The Knr4/Smi1-like domain-containing protein from Dysgonomonas poses a problem of mixed chemistry. At this largely helical site, aromatic and aliphatic side chains lie among acidic and basic ones, so a binder has to cover the hydrophobic surface while accommodating the charges beside it.

Target sequence: MTSPYHKFLELFRANEYKIKHGKKGVVKQEWIDYTEQELGFPLPDSYKWWSKEFEYFKVEDEYVKYVSPPENYNIADIDSLLYLYKSQTINSPLSQNELTILEEGEGDALYYFLIEPGLKGNEYKVFCRDYMNEDDDFYADDFFKFLEMKIHQMK

The starting binder is a 118-residue nanobody (VHH): QVQLVETGGGLVQPGGSLKLSCAASGSTSDFLLTGWYRQAPGKQRELVATMLSDGSTDSEDSVKGRFTISRDNAKNTVYLQMNSLKPEDTAVYYCNAFLLTSSVNDYWGQGTQVTVSS

The predicted pose of the binder on its target:
Amino acid sequence: MTSPYHKFLELFRANEYKIKHGKKGVVKQEWIDYTEQELGFPLPDSYKWWSKEFEYFKVEDEYVKYVSPPENYNIADIDSLLYLYKSQTINSPLSQNELTILEEGEGDALYYFLIEPGLKGNEYKVFCRDYMNEDDDFYADDFFKFLEMKIHQMK
Amino acid sequence: QVQLVETGGGLVQPGGSLKLSCAASGSTSDFLLTGWYRQAPGKQRELVATMLSDGSTDSEDSVKGRFTISRDNAKNTVYLQMNSLKPEDTAVYYCNAFLLTSSVNDYWGQGTQVTVSS
């Protein structure tokens, strides 16, 4: 059996030419700790590792929602994971157990972690909410599979 | 670029211990992922244990509790401590590491033979 991290890194290497990403070391552990504290639940181990190693990915000109520094939390940034979560759960129809990680188009669809306590490594399933069809559908078993599917969709 | 060299293999009796070393020509603190793999004759290469860049580790169920991956960044060396060895642990053990520079590359050592035999 191959590590899911090994599989992800092989996928990334094969597709790096089409993936715009940030830099290792920009996202600090204290940014992740603050984010988890404000969310009230842990982030997936894979997402936390990805954040520290890559900062962000762009998928077809949209950011996978990223961890931002605590001092920027009062600055409106719809690509900030935490800012968007607070915006979508206070003033919008998303539930507190739905953490958006990608928005597509001009509000046509979004992808979110469905938060469920007790999962190994906090590897939440990803669902898609399609406002065109008014459907929530299962999309991926975890964050790395979500990224895999999005990367293969690019081209 | 980065070379990985495994040492510490050998012949050991069942129940014995070995510690494998993987010396890197580059900084192990820059590795995204480090792993030990093994390949027995006629078998596919299989994962044994991994270490993420933050030092967290995981190991396969067949070796969990018996094998431990560790790292010494001052020596740029990764280790595999193998305890309670069994004949089914007989294999060539490979060190693997991923590093992101201008692109992601993985590096493999040439392997070290571990033989567990009475």

All structures and binding outcomes here come from computational prediction, not measurement. Numbering is sequential along each chain and follows no antibody scheme. Each round modifies the incumbent, the best binder so far.

Round 1 makes Ser103Thr in CDR3, where the serine only grazes target Glu16. With this substitution, the complex is predicted to be tighter, and the variant becomes the incumbent. Thr103 itself just brushes target Arg13, but other contacts shift: binder Leu100 replaces Val104 against target Phe12, and binder Asn105 hydrogen-bonds to Arg13. The branched threonine may act by reshaping the loop.

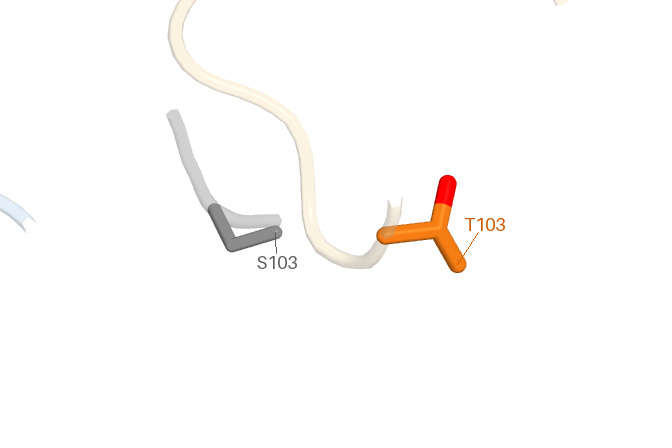
Ser103Thr with the old binder laid onto the new pose, the old side chain gray and the new orange; target residues, blue elsewhere, are too distant to be drawn. These views use one predicted model apiece and draw its polar contacts as dashes; the discussion ignores those that don't recur across predictions.

Round 2 tries Phe98Tyr in CDR3, where the ring rests on target Leu9 and Glu10. Following this substitution, the binder is predicted to bind far more weakly. Tyr98 keeps both partners, and binder Asp54 stops packing against target Lys52. The added hydroxyl may be poorly accommodated in this setting, but the contacts do not explain so large a drop.

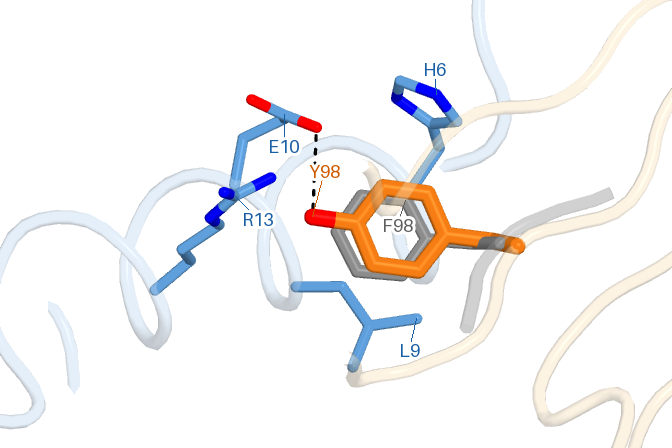
Phe98Tyr beside target His6, Leu9, Glu10 and Arg13.

Round 3 combines Leu32Tyr + Leu100Met + Thr101Trp. Leu32 in CDR1 touches target Leu9; in CDR3, Leu100 touches target Phe12 and Thr101 has no steady partner. Introducing the three greatly decreases predicted affinity. Yet Tyr32 adds a hydrogen bond to target Glu53, and Met100 reaches target Leu9, Phe12 and Arg13, while Trp101 stays unengaged. These added contacts leave the loss unexplained.

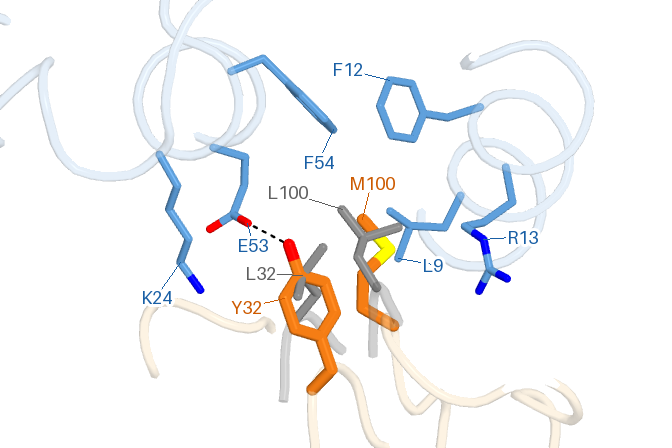
Leu100Met and Leu32Tyr with target Leu9, Phe12, Arg13 and Glu53.

Round 4 tests Leu52Thr + Asp58Asn + Asn96Tyr. In CDR2, Leu52 lies against target Tyr5 and Trp49, and Asp58 skims target Lys120; Asn96 in CDR3 skims target His6. When these enter the incumbent, modelled binding declines. Thr52 and Asn58 keep the same partners, and Tyr96 packs against and hydrogen-bonds to His6. The smaller, more polar threonine may cover the two aromatic rings less well, though its effect is not isolated.

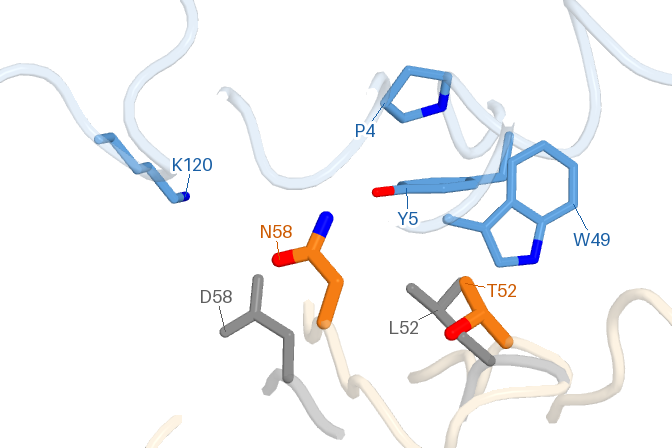
Leu52Thr and Asp58Asn with target Pro4, Tyr5, Trp49 and Lys120.

Round 5 makes Leu32Ile + Val104Leu + Asp106Glu. Leu32 touches target Leu9. In CDR3, Val104 now lacks a steady contact, and Asp106 hydrogen-bonds to target His6 near the like charge of target Glu10. With these substitutions, the predicted complex is tighter, and all three are carried forward.

Ile32 adds packing against target Lys24 and Glu53 and a backbone hydrogen bond to target Trp49. Leu104 covers target Leu9, Phe12 and Arg13, with a backbone hydrogen bond to target Glu16. Glu106 keeps the aspartate's neighbours and forms a salt bridge with Arg13. An extra carbon at both 104 and 106 plausibly improves reach, but the credit cannot be divided.

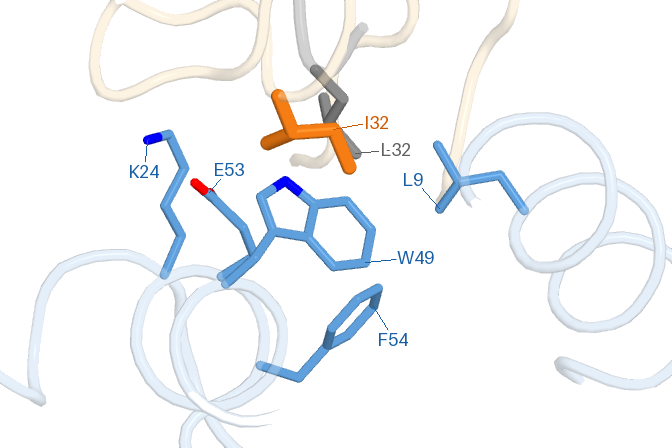
Leu32Ile among target Leu9, Lys24, Trp49, Glu53 and Phe54.

Round 6 tries Asp30Pro + Leu100Ile + Leu104Val. Asp30 in CDR1 grazes target Lys24, Leu100 now rests on target Phe54, and Leu104 covers target Leu9, Phe12 and Arg13. The set is computed to be strongly affinity-reducing. No reliable bound arrangement emerges, so new contacts cannot be read. Valine may lose reach, while proline may constrain CDR1 unfavorably.

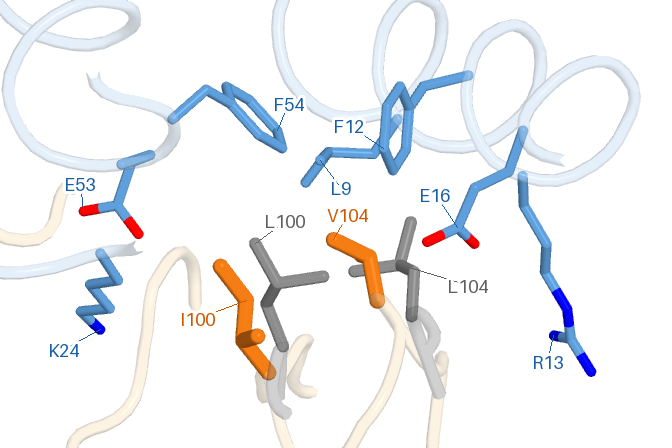
Leu104Val and Leu100Ile with target Leu9, Phe12, Arg13 and Phe54.

Round 7 combines Phe98Leu + Thr103Ser + Leu104Val, all in CDR3. Phe98 sits on target His6 and Leu9, Thr103 brushes target Glu16, and Leu104 spans target Leu9, Phe12 and Arg13. Following these changes, the binder is expected to bind far more weakly. Its placement on the target becomes uncertain. All three side chains shrink, which may leave too little packing against the target helix.

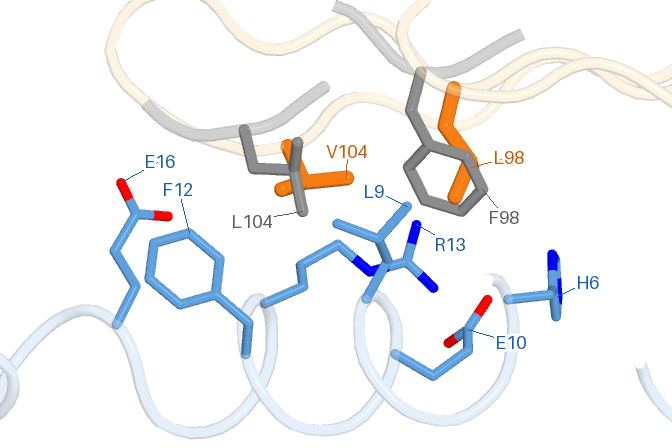
Leu104Val and Phe98Leu with target His6, Leu9, Phe12 and Arg13.

Round 8 tests Phe98Ile + Leu104Asp + Glu106Arg. The first two positions cover target His6, Leu9, Phe12 and Arg13 between them, and Glu106 pairs with Arg13. Introducing the set sharply decreases predicted affinity, and no dependable complex is modelled. Likely liabilities include a lost ring, a carboxylate on hydrophobic surface and a positive charge facing Arg13.

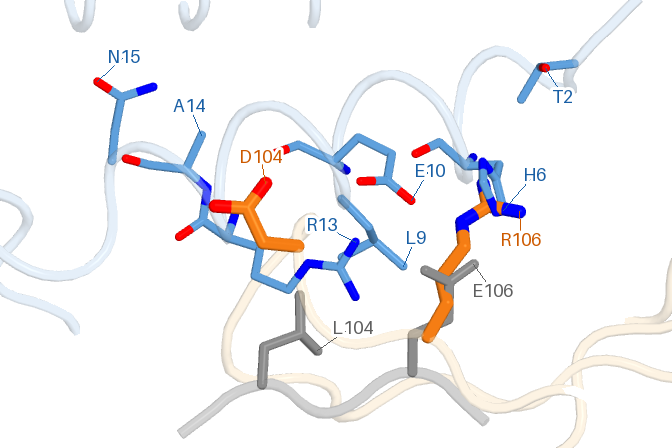
Glu106Arg and Leu104Asp laid onto the earlier design's pose, near target His6, Leu9, Glu10 and Arg13.

Round 9 makes Leu100Gly alone, at the CDR3 position resting on target Phe54. When it enters the incumbent, predicted binding declines. Gly100 has no steady partner, and binder Ile32 loses target Lys24, although binder Arg45 gains a backbone hydrogen bond with target Met1. The leucine probably supplies hydrophobic contact and helps seat CDR1.

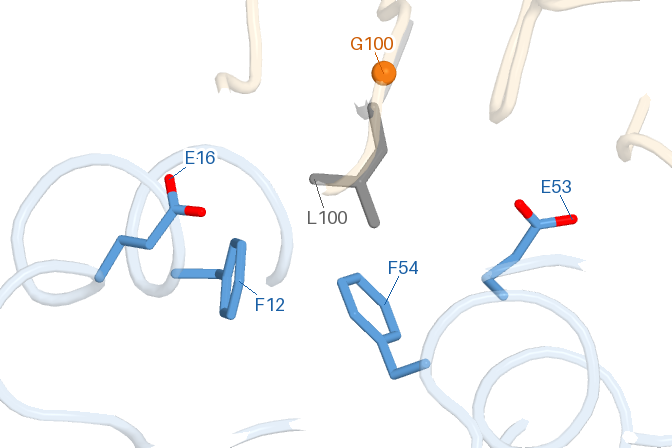
Leu100Gly with target Phe12, Glu16, Glu53 and Phe54.

Round 10 tries Ile32Leu + Leu52Asp + Thr103Ser. Ile32 contacts target Leu9, Lys24, Trp49 and Glu53, Leu52 lies on target Tyr5 and Trp49, and Thr103 grazes target Glu16. The prediction is strongly affinity-reducing, with no trustworthy bound structure. Leu32 and Ser103 both occur in the starting complex, so suspicion falls on Asp52, a charge at a position that faces aromatic rings.

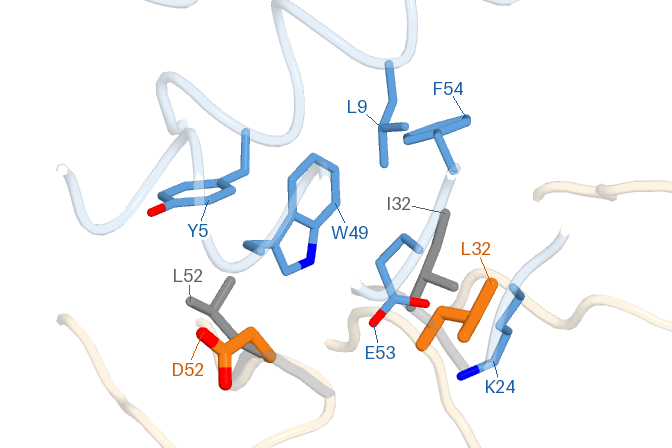
Ile32Leu and Leu52Asp laid onto the earlier design's pose, with target Tyr5, Leu9, Trp49 and Glu53.

Round 11 tests Leu100Ser, again replacing the leucine on target Phe54. With serine there, the modelled complex is far weaker. Ser100 finds no steady partner, binder Ile32 loses target Lys24, and the backbone hydrogen bonds from Ile32 to target Trp49 and from Leu104 to target Glu16 disappear. This suggests that Leu100 supports both CDR1 and CDR3.

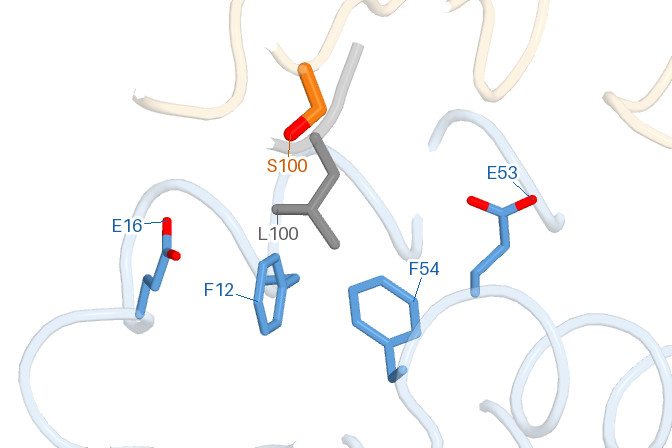
Leu100Ser with target Phe12, Glu16, Glu53 and Phe54.

Round 12 combines Leu52Phe + Phe98Tyr + Thr103Ser. Leu52 touches target Tyr5 and Trp49, Phe98 touches target His6 and Leu9, and Thr103 skims target Glu16. Following these substitutions, the binder is predicted to bind more weakly. Phe52 keeps only Tyr5, and Ser103 still skims Glu16. Tyr98 hydrogen-bonds to target Glu10 but leaves His6, which also loses its hydrogen bond with binder Glu106. The losses at Trp49 and His6 may outweigh the new bond.

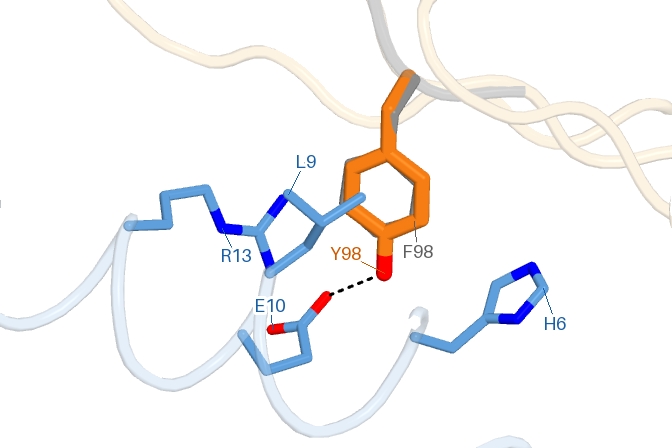
Phe98Tyr with target His6, Leu9, Glu10 and Arg13.

Round 13 makes Leu33His in CDR1, where the leucine nestles among target Tyr5, His6 and Leu9. Introducing histidine greatly decreases computed affinity, and the binder can no longer be placed with confidence. A compact, polar imidazole is probably a poor replacement for the hydrophobic surface that meets these residues.

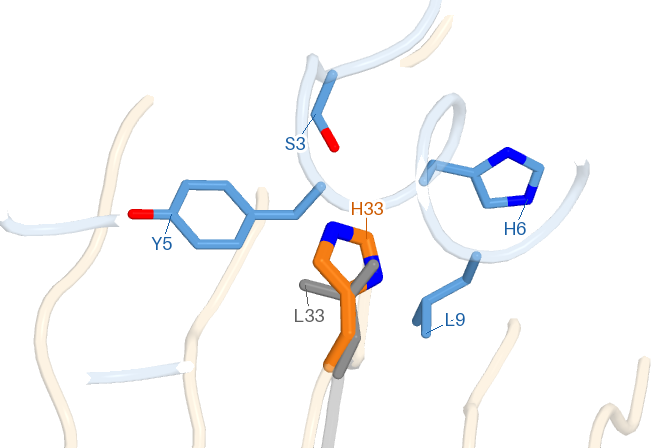
Leu33His laid onto the earlier design's pose, with target Ser3, Tyr5, His6 and Leu9.

Round 14 tries Leu100Glu at the contact with target Phe54. When it is introduced into the incumbent, modelled binding declines. Glu100 lies near the like charge of target Glu16, and binder Ile32 loses target Lys24 and its backbone bond to target Trp49. Repulsion may contribute, but since glycine and serine also fall short, lost leucine packing is the likelier common cause.

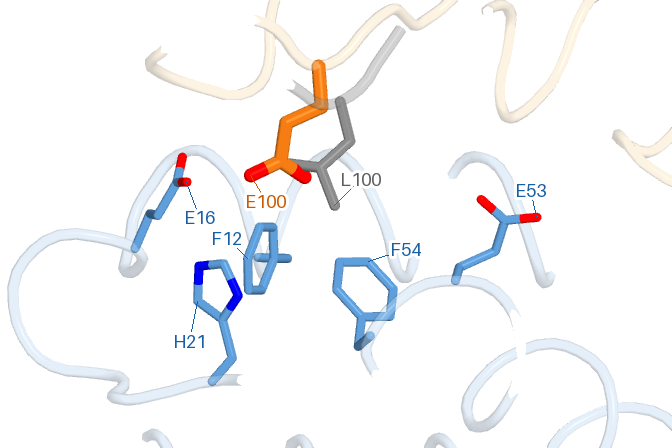
Leu100Glu with target Phe12, Glu16, His21, Glu53 and Phe54.

Round 15 tests Leu33Tyr + Phe98Tyr + Asn105Leu. Leu33 contacts target Tyr5, His6 and Leu9, Phe98 shares the latter two, and Asn105 in CDR3 now has no steady partner. The set is predicted to be affinity-enhancing, and this variant becomes the incumbent.

Tyr33 keeps the leucine's partners and extends to target Ser3. Tyr98 retains its packing and hydrogen-bonds to His6, while Leu105 remains unengaged. Binder Thr103 gains a hydrogen bond to target Glu16, and binder Ile32 leaves Leu9. Tyr98 makes no bond to His6 in rounds 2 or 12, so its value may depend on its neighbours, although no substitution here is isolated.

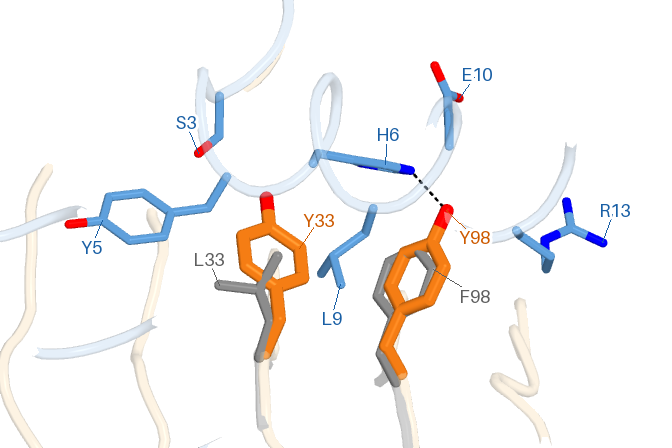
Leu33Tyr and Phe98Tyr with target Ser3, Tyr5, His6 and Leu9.

Round 16 combines Asp30Glu + Ser102Asn + Glu106Arg. Asp30 brushes target Lys24, Ser102 in CDR3 brushes target Glu16, and Glu106 bonds to target His6 and Arg13. With these changes, the complex is predicted to be far weaker, and its geometry is uncertain. As in round 8, charge reversal opposite Arg13 is a plausible cause, especially as the other two positions contribute little contact.

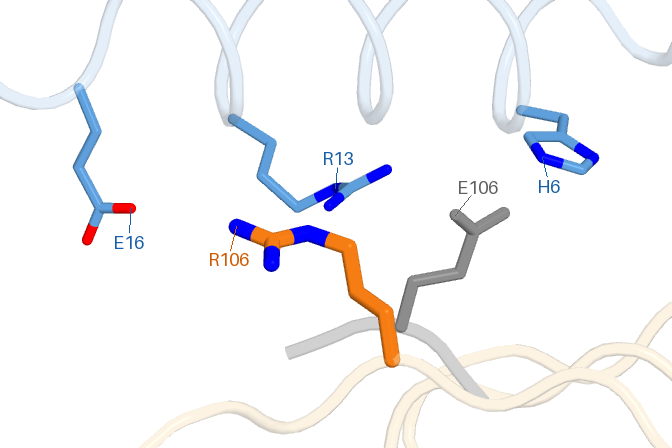
Glu106Arg laid onto the earlier design's pose, with target His6, Arg13 and Glu16.

Round 17 makes Tyr98Gln + Leu104Met + Glu106Ala. Tyr98 engages target His6 and Leu9, Leu104 covers target Leu9, Phe12 and Arg13, and Glu106 links His6 and Arg13. Following these substitutions, the binder is expected to bind far more weakly, and no convincing docked structure results. Removing the ring and the salt bridge together probably costs too much; methionine's share is unknown.

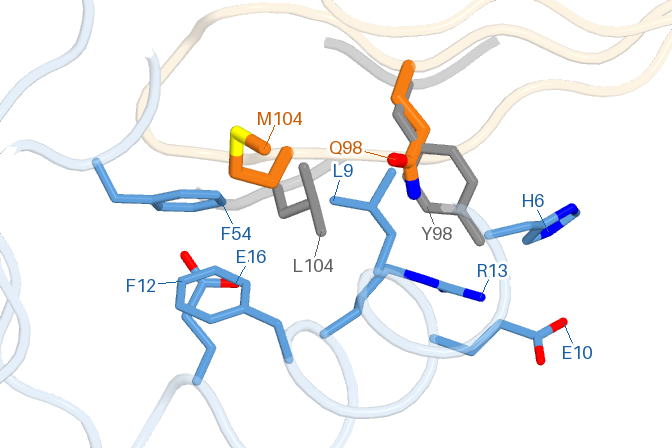
Tyr98Gln and Leu104Met with target His6, Leu9, Phe12 and Arg13.

Round 18 tries Tyr98Lys, replacing the ring that lies on target His6 and Leu9 and hydrogen-bonds to His6. Introducing lysine sharply decreases predicted affinity and leaves the binder's position unresolved. A flexible, charged chain presumably cannot reproduce the ring's flat packing surface and is costly to bury against Leu9.

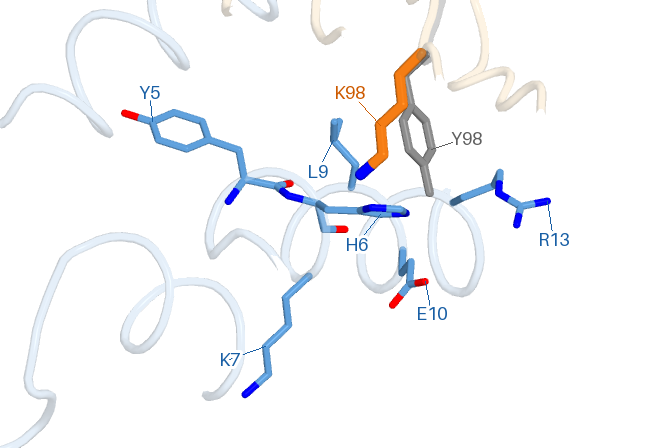
Tyr98Lys laid onto the earlier design's pose, with target His6, Leu9, Glu10 and Arg13.

The best design overall comes from round 15 and is predicted to bind far better than the start. It carries Leu32Ile + Leu33Tyr + Phe98Tyr + Ser103Thr + Val104Leu + Asn105Leu + Asp106Glu, and its interface is modelled with confidence.

Final sequence: QVQLVETGGGLVQPGGSLKLSCAASGSTSDFIYTGWYRQAPGKQRELVATMLSDGSTDSEDSVKGRFTISRDNAKNTVYLQMNSLKPEDTAVYYCNAYLLTSTLLEYWGQGTQVTVSS

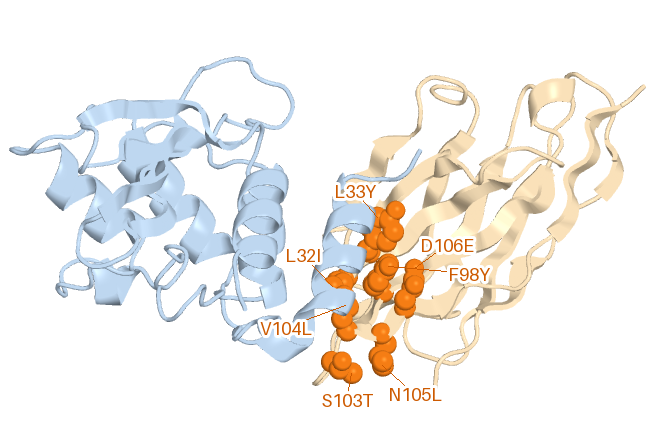
The whole final complex, with the target pale blue, the binder pale orange and side chains that differ from the start as orange spheres.

The predictions favor a binder that covers target Tyr5, His6, Leu9 and Phe12 with substantial hydrophobic side chains. That means tyrosine or leucine at binder position 33, an aromatic ring at 98 and leucine at 104. Tyrosine at 98 is favored only in company with Tyr33 and Leu105. Alongside these, the predictions favor Ile32 against target Lys24, Trp49 and Glu53, Leu52 against target Tyr5 and Trp49, and Leu100 against target Phe54.

Polar partners complete the modelled interface. Binder Glu106 pairs with target Arg13 and binder Asp54 with target Lys52, while binder Ser53 and Thr103 hydrogen-bond to target Glu53 and Glu16, respectively. Target His6 shares hydrogen bonds with binder Tyr37, Tyr98 and Glu106. The binder's framework residues Tyr37, Leu47 and Trp108 hold the target's N-terminal stretch, though no alternatives are tested there.

Single substitutions argue against histidine at binder position 33, lysine at 98, and small or acidic residues at 100. Combined substitutions argue, less directly, against aspartate at 52 or 104, a return to valine at 104 and arginine at 106. Overall, the predictions favor adding polar contacts while keeping the hydrophobic surface covered.